# Side chains at the interface of a minibinder and an autolysin GW domain

The target is a GW domain of the bifunctional autolysin from Staphylococcus epidermidis: QSTPYNYTFVINNSKSYFYMDPTKANRYSLKPYYEQTFTVIKQKNINGVKWYYGQLLDGKYVWIKSTDLVKEKI

The starting design is a 93-residue helical minibinder: QQRQQLQQELGNMDFDYTGLSPDQAMQRARKQAIKLNRGANEFDDEATLEVILRNGRRLKQIVAQIPGGQNVLRALERQERRVKRKLRRRRAQ

Folding the sequences together gives this model.
Amino acid sequence: QSTPYNYTFVINNSKSYFYMDPTKANRYSLKPYYEQTFTVIKQKNINGVKWYYGQLLDGKYVWIKSTDLVKEKI
Amino acid sequence: QQRQQLQQELGNMDFDYTGLSPDQAMQRARKQAIKLNRGANEFDDEATLEVILRNGRRLKQIVAQIPGGQNVLRALERQERRVKRKLRRRRAQ
Repeated sequence: QSTPYNYTFVINNSKSYFYMDPTKANRYSLKPYYEQTFTVIKQKNINGVKWYYGQLLDGKYVWIKSTDLVKEKI
Repeated sequence: QQRQQLQQELGNMDFDYTGLSPDQAMQRARKQAIKLNRGANEFDDEATLEVILRNGRRLKQIVAQIPGGQNVLRALERQERRVKRKLRRRRAQ
């Protein structure tokens, strides 16, 4: 139930995007989710970029680049 | 406009979850939580921040009773700390 790690992810870039598929061009603004927690499920390196797959606060499951998140100690 | 609409919505949040299934309660709580977060980003005035703080605390009590709500609860706890910090900074000026 608790975060499996001693930190939580927080969306730290309001000028970037989330993706339903990080290999495609379609993207959506992170601005509405700025400073919200992001519940990470898995990670993957795609074309040299680290991506996290997880759940936004509104319940959507999306991909966000690691550079758009910060880890915040619980 | 959108900012004025958000401010009105923040002041008119409804916390009566009577009759909602756990899934309906979670869906509603998530919508209210993201609205509070958007408010915390968009507003810096004391009156609006106090509304956000009060409503966030109220929503935390509801979410604590929803099965599977721990991630939303954690998000609301973080938001509360953030709003408290914004209020402290404003009052110190």

The site includes two target loop segments, Tyr34 through Thr37 and Leu57 with Asp58, along with strand residues such as Val10, Thr39, Gln55 and Glu72. The binder faces it with helices 2 and 4. All structures and effects on binding described here are computed, not measured.

Each mutant is made from and compared with the working design, the best one so far. Residues belong to the binder unless marked as the target's.

## Helix 4 beside target Thr37

Q: What does Ala75 to His do in helix 4?

A: Predicted binding is far stronger, and this mutant becomes the working design. Alanine touches only target Thr37. Histidine also reaches target Gln36 and Leu57 and hydrogen bonds to the backbone of target Thr37, while Arg82 gains a salt bridge to target Glu35. The larger, polar side chain probably helps by filling space while satisfying a backbone group.

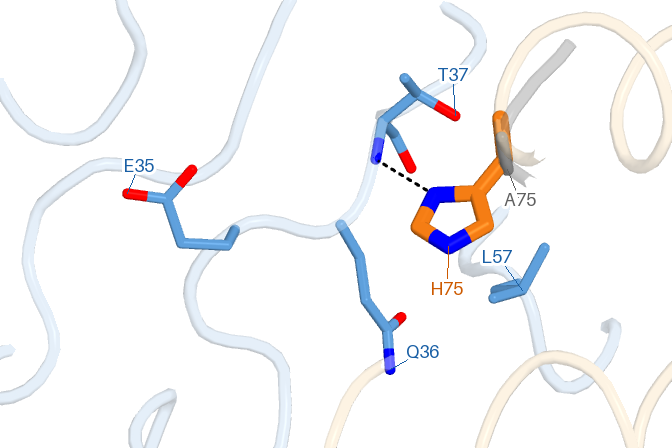
Ala75 to His, with the old side chain gray, the new one orange, and target Glu35, Gln36, Thr37 and Leu57 blue. Only one of the repeated predictions is pictured each time, with dashes for its possible hydrogen bonds; the text follows the consensus of the predictions, so the two can differ.

Q: How does Ala64 to Glu in helix 3 fare alongside Gly69 to Pro, Gln70 to Glu and Arg78 to Tyr in helix 4?

A: Predicted affinity is slightly higher, and all four are carried forward. Tyr78 trades arginine's salt bridges with target Glu35 and Glu72 for a hydrogen bond to the former and packing against the latter. Pro69 grazes target Gln55, and neither new glutamate makes a lasting contact. This mutant alone cannot apportion the credit.

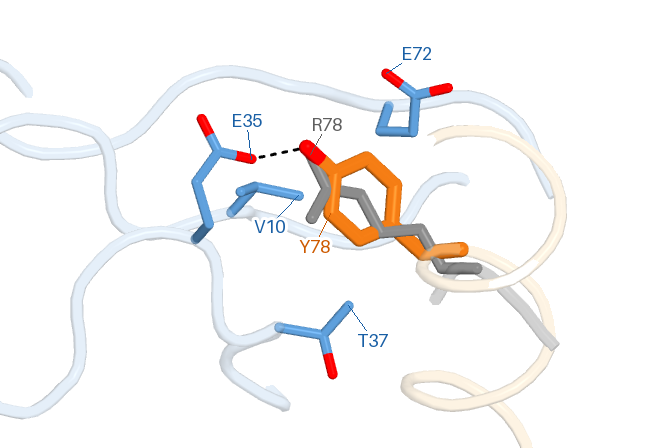
Arg78 to Tyr, with target Val10, Glu35, Thr37 and Glu72.

## The two-helix face and its surroundings

Q: What follows from Ala33 to Lys and Asn41 to Arg in helix 2, with Asn71 to Tyr and Arg82 to Asp in helix 4?

A: The mutant is predicted to bind far worse and is dropped. It has no reliable placement on the target, so only the old contacts offer clues. Aspartate puts a negative charge where Arg82 pairs with target Glu35, and lysine may crowd the spot where Ala33 meets target Leu57. Any of the four could contribute.

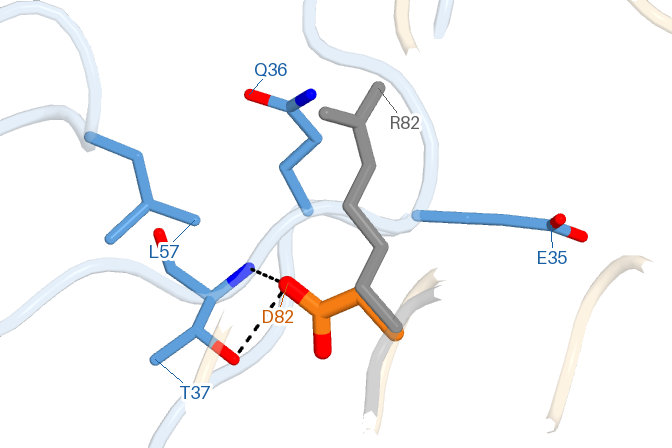
Arg82 to Asp, with the old binder laid onto the new pose, near target Glu35, Gln36, Thr37 and Leu57.

Q: What is the effect of Gln7 to Arg in helix 1?

A: Predicted binding is about the same, so the working design stands. Neither side chain has a steady contact with the target.

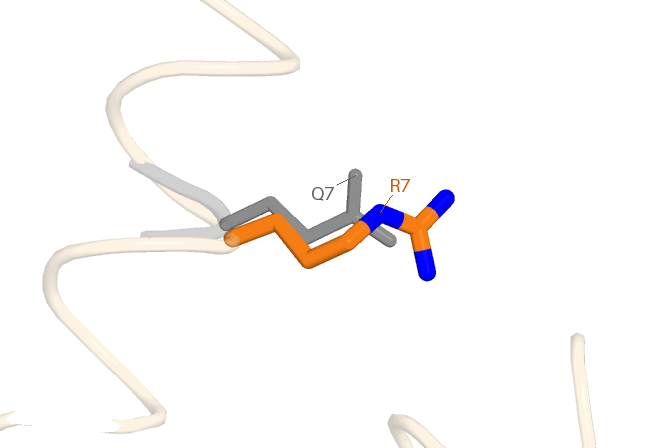
Gln7 to Arg, with no target residue close enough to draw.

## Positions 34 and 75 near target Leu57

Q: How do Arg30 to Val and Ile34 to Met in helix 2 combine with His75 to Tyr and Glu77 to Asp in helix 4?

A: Together they are expected to hurt, and none is kept. Val30 lacks arginine's hydrogen bond to the backbone of target Leu57. Tyr75 still lies against target Gln36 and Leu57 but loses the side-chain bond to the backbone of target Thr37. Met34 exchanges target Asp58 for target Tyr33, and position 77 stays out of contact. The lost backbone bonds are plausible causes, though neither is isolated.

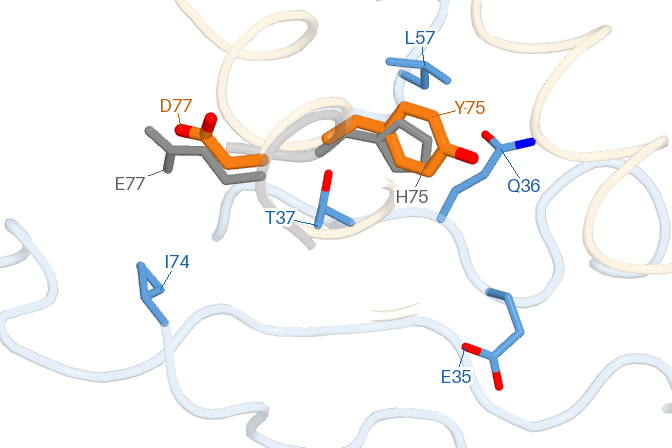
His75 to Tyr and Glu77 to Asp, with target Gln36, Thr37, Leu57 and Ile74.

Q: What about Ile34 to Gln, Pro69 to Asn, His75 to Ala and Tyr78 to Leu?

A: Predicted affinity is far lower, and the mutant is set aside. The binder shifts on the target. Gln34 gains contacts around target Pro32, Tyr33 and Gln36, but Asn37 and Asn41 lose their bonds to the backbone of target Tyr34, and Leu78 only brushes the surface. Returning to Ala75 probably explains part of the loss, given the earlier single mutation there.

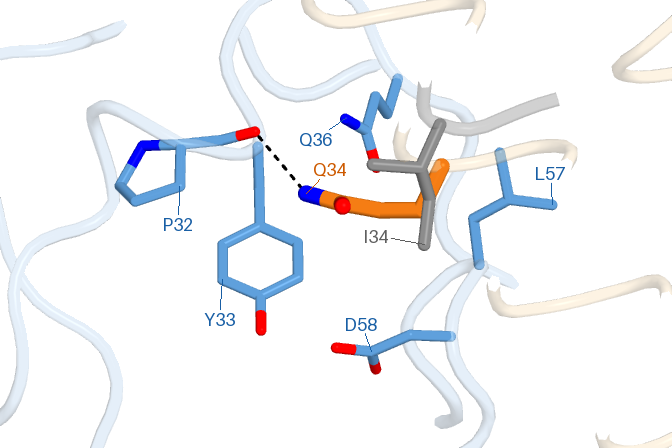
Ile34 to Gln, with target Pro32, Tyr33, Gln36, Leu57 and Asp58.

Q: What happens with His75 to Glu alone?

A: The mutation is predicted to be harmless but brings no gain, so His75 stays. Glutamate preserves the packing against target Gln36 and Leu57 and hydrogen bonds to both the backbone and side chain of target Thr37. This suggests that a polar group reaching that backbone matters more than the histidine ring itself.

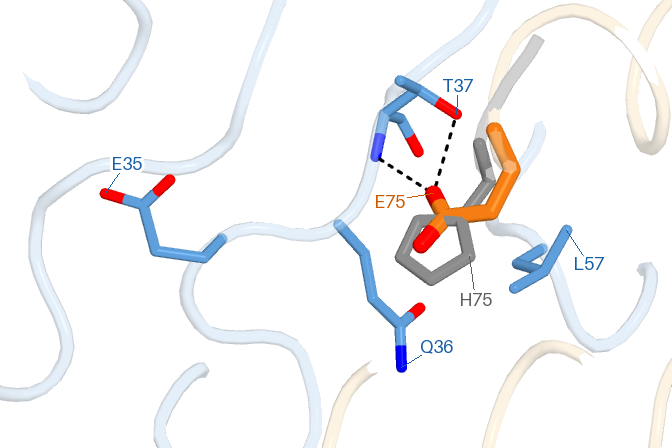
His75 to Glu, with target Glu35, Gln36, Thr37 and Leu57.

## Helix 4 and the loop leading into it

Q: What does Gly68 to Asn do in the loop before helix 4?

A: It is expected to help slightly, and it joins the working design. Neither residue has a stable contact with the target. Nearby, Asn71 gains hydrogen bonds to target Thr39 and the backbone of target Gln55, giving up one to the backbone of target Leu56. The benefit may be indirect, through how the loop seats the helix.

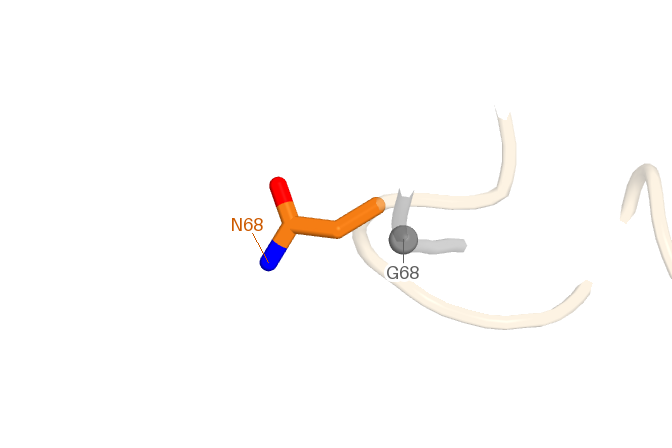
Gly68 to Asn, with no target residue near enough to show.

Q: How does Tyr78 to Arg fare on its own?

A: Predicted binding is weaker, so Tyr78 remains. Arginine restores the salt bridges to target Glu35 and Glu72, but Ala33 loses touch with target Leu57 and Asn71 loses its bond to the backbone of target Gln55. Accommodating the long, flexible side chain may cost more than the charge pairing returns.

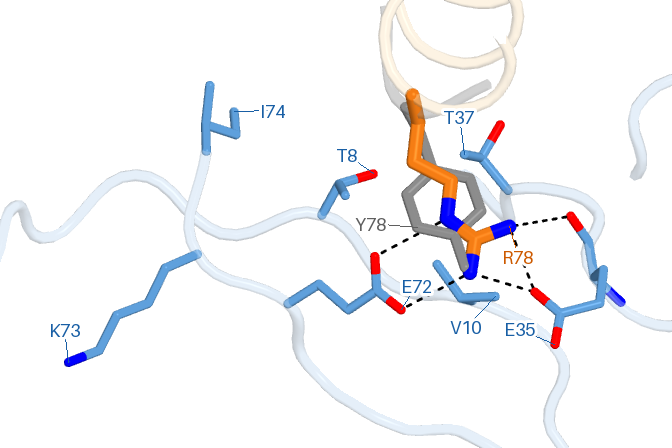
Tyr78 to Arg, with target Val10, Glu35, Thr37 and Glu72 among the residues drawn.

Q: And Tyr78 to Ser?

A: Predicted affinity is essentially unchanged, and the working design stays. Serine gives up the ring's packing against target Val10, Thr37 and Glu72 and its bond to target Glu35, hydrogen bonding to target Glu72 instead. The ring appears dispensable.

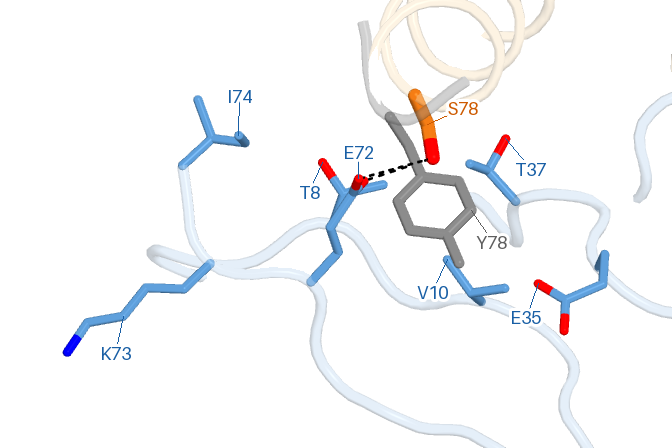
Tyr78 to Ser, near target Val10, Glu35, Thr37 and Glu72.

Q: What about Tyr78 to Thr?

A: This mutant is predicted to bind about as well and is not adopted. Threonine rests against target Thr8 and Thr37 without tyrosine's bond to target Glu35. Since tyrosine, serine and threonine fare alike with different contacts, tyrosine's edge over arginine may come mostly from removing arginine.

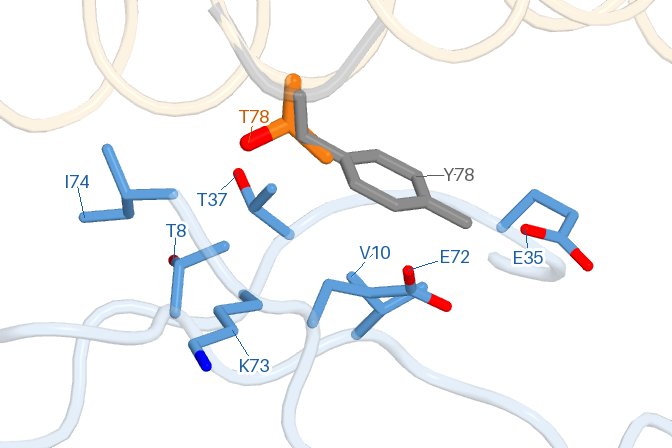
Tyr78 to Thr, near target Thr8, Val10, Thr37 and Glu72.

Q: What is the effect of Asn71 to Thr, early in helix 4?

A: Predicted binding is slightly weaker, and Asn71 is retained. Threonine still hydrogen bonds to target Thr39, but it bonds to the side chain of target Gln55 where asparagine reaches the backbone. The shorter, branched residue may fit these strands a little less well.

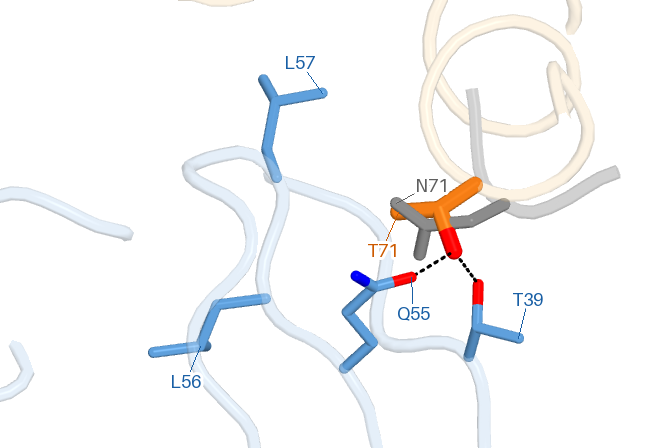
Asn71 to Thr, with target Thr39, Gln55, Leu56 and Leu57.

## Around target Gln55 through Gly59

Q: What comes of Arg30 to Phe and Asn37 to Gln in helix 2, with Glu77 to Arg and Tyr78 to Arg in helix 4?

A: The set is predicted to be very harmful and is discarded. Its bound arrangement is too uncertain to read contacts from. Arg78 is already unfavorable alone, and lengthening Asn37 could disturb its bond to the backbone of target Tyr34. Phenylalanine cannot replace Arg30's hydrogen bond, but each mutation's share is unknown.

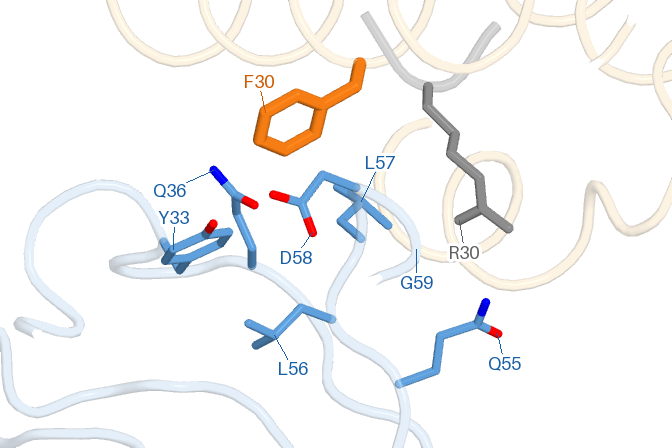
Arg30 to Phe, near target Gln55, Leu57, Asp58 and Gly59.

Q: How does Arg30 to Leu fare by itself?

A: Predicted affinity holds about level, and Arg30 stays. Leucine lies against target Leu57 and Asp58 without arginine's bond to the backbone of target Leu57, while Asn71 picks up bonds to that stretch of backbone. Arginine's bond thus seems replaceable, which weakens it as an explanation for the mutants containing Val30 or Phe30.

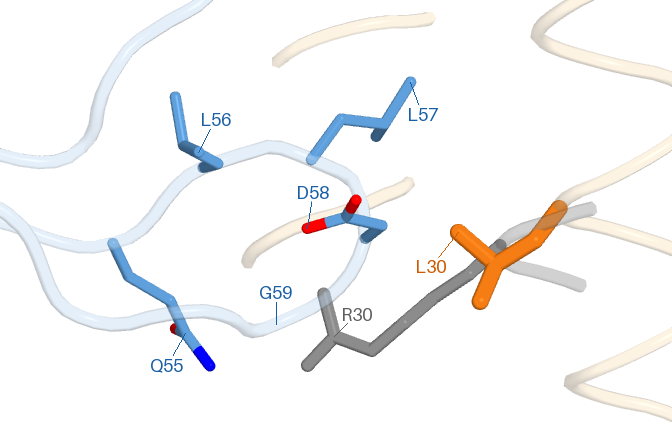
Arg30 to Leu, with target Gln55 through Gly59.

Q: What happens with Glu9 to Gln, Gln32 to Val, Leu53 to Arg and Asn71 to Gln, one in each helix?

A: The mutant is predicted to bind worse and is not kept. Of these positions, only 71 touches the target. Glutamine keeps asparagine's hydrogen bonds and adds one to the backbone of target Leu56, yet Arg30 loses its packing and Asn41 its bond to target Tyr34. The longer side chain might displace the binder, or the other mutations might disturb its fold.

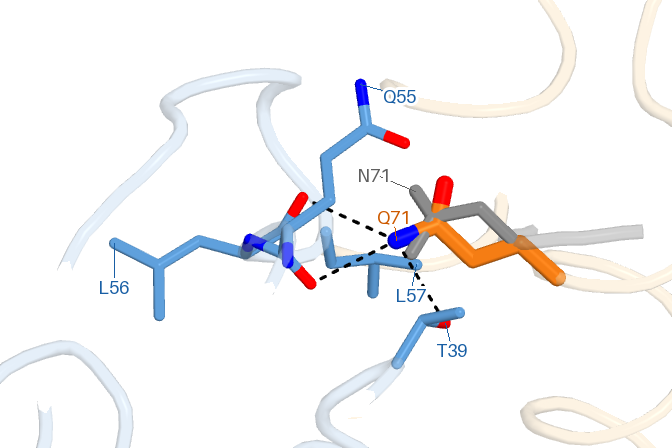
Asn71 to Gln, with target Thr39, Gln55, Leu56 and Leu57.

## Along the loop bearing target Tyr34

Q: What is the result of Ile34 to Arg and Asn41 to Lys in helix 2, with Arg74 to Gln and His75 to Leu in helix 4?

A: Predicted binding is far weaker, leaving the working design unchanged. No trustworthy pose emerges. Leucine's side chain cannot make His75's bond to target Thr37, and Arg34 puts a charge where isoleucine meets target Leu57. Both are reasonable suspects, but Asn41's bond to target Tyr34 and Arg74's contact with target Thr8 are also at stake.

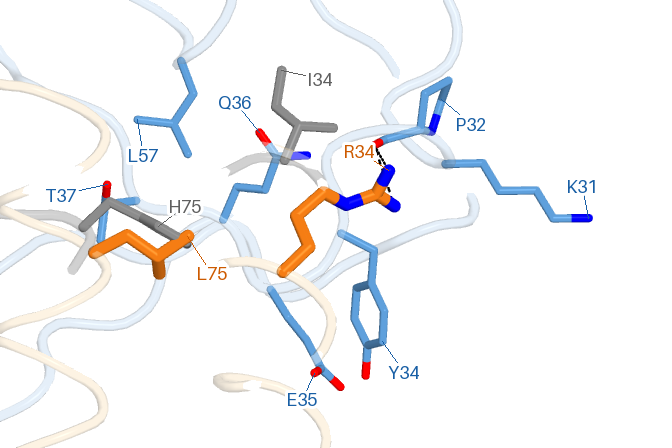
His75 to Leu and Ile34 to Arg, near target Tyr34, Gln36, Thr37 and Leu57.

Q: What does Asn41 to Asp do?

A: It is expected to hurt slightly, so Asn41 stays. Asparagine hydrogen bonds to the backbone of target Tyr34, whereas aspartate only skims target Tyr34 and Glu35. Losing the amide donor and placing a negative charge near a glutamate could both contribute.

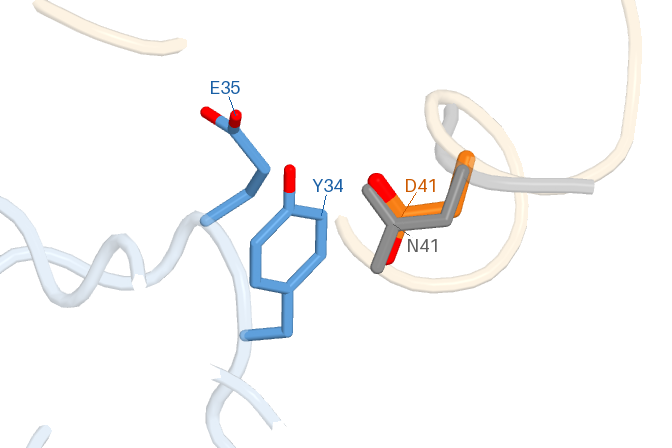
Asn41 to Asp, with target Tyr34 and Glu35.

## The whole interface

The best design overall is the Gly68 to Asn mutant, which also carries Ala64 to Glu, Gly69 to Pro, Gln70 to Glu, Ala75 to His and Arg78 to Tyr. It is predicted to bind far better than the start, with a confidently modelled interface.

Its sequence is: QQRQQLQQELGNMDFDYTGLSPDQAMQRARKQAIKLNRGANEFDDEATLEVILRNGRRLKQIVEQIPNPENVLRHLEYQERRVKRKLRRRRAQ

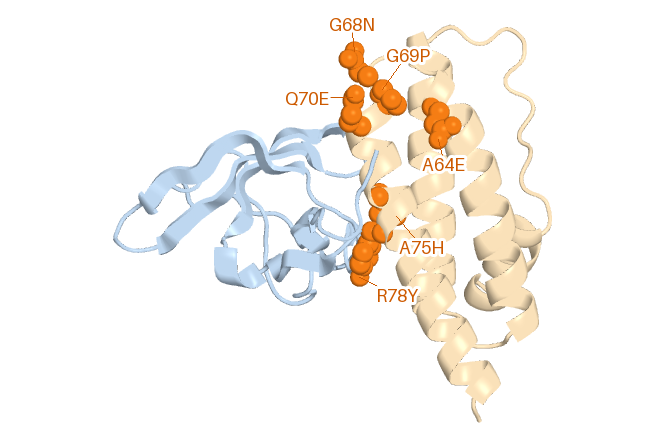
The final complex, with the target pale blue, the binder pale orange and the side chains that differ from the start as orange spheres.

The predictions favor polar side chains that reach this target's backbone. Position 75 has the clearest role, with histidine or glutamate bonding to target Thr37 while lying against target Gln36 and Leu57. Asparagine is modestly preferred at 71, facing target Thr39 and Gln55, and at 41, facing target Tyr34. Ala33 and Ile34 against target Leu57, Asn37 at target Tyr34, and Arg82 paired with target Glu35 also line the interface, though none is tested alone.

Position 78 accepts tyrosine, serine or threonine, and position 30 accepts arginine or leucine. The predictions disfavor alanine at 75, arginine at 78 despite its salt bridges, and, more mildly, aspartate at 41 and threonine at 71. They also argue against replacing several contact residues across helices 2 and 4 at once.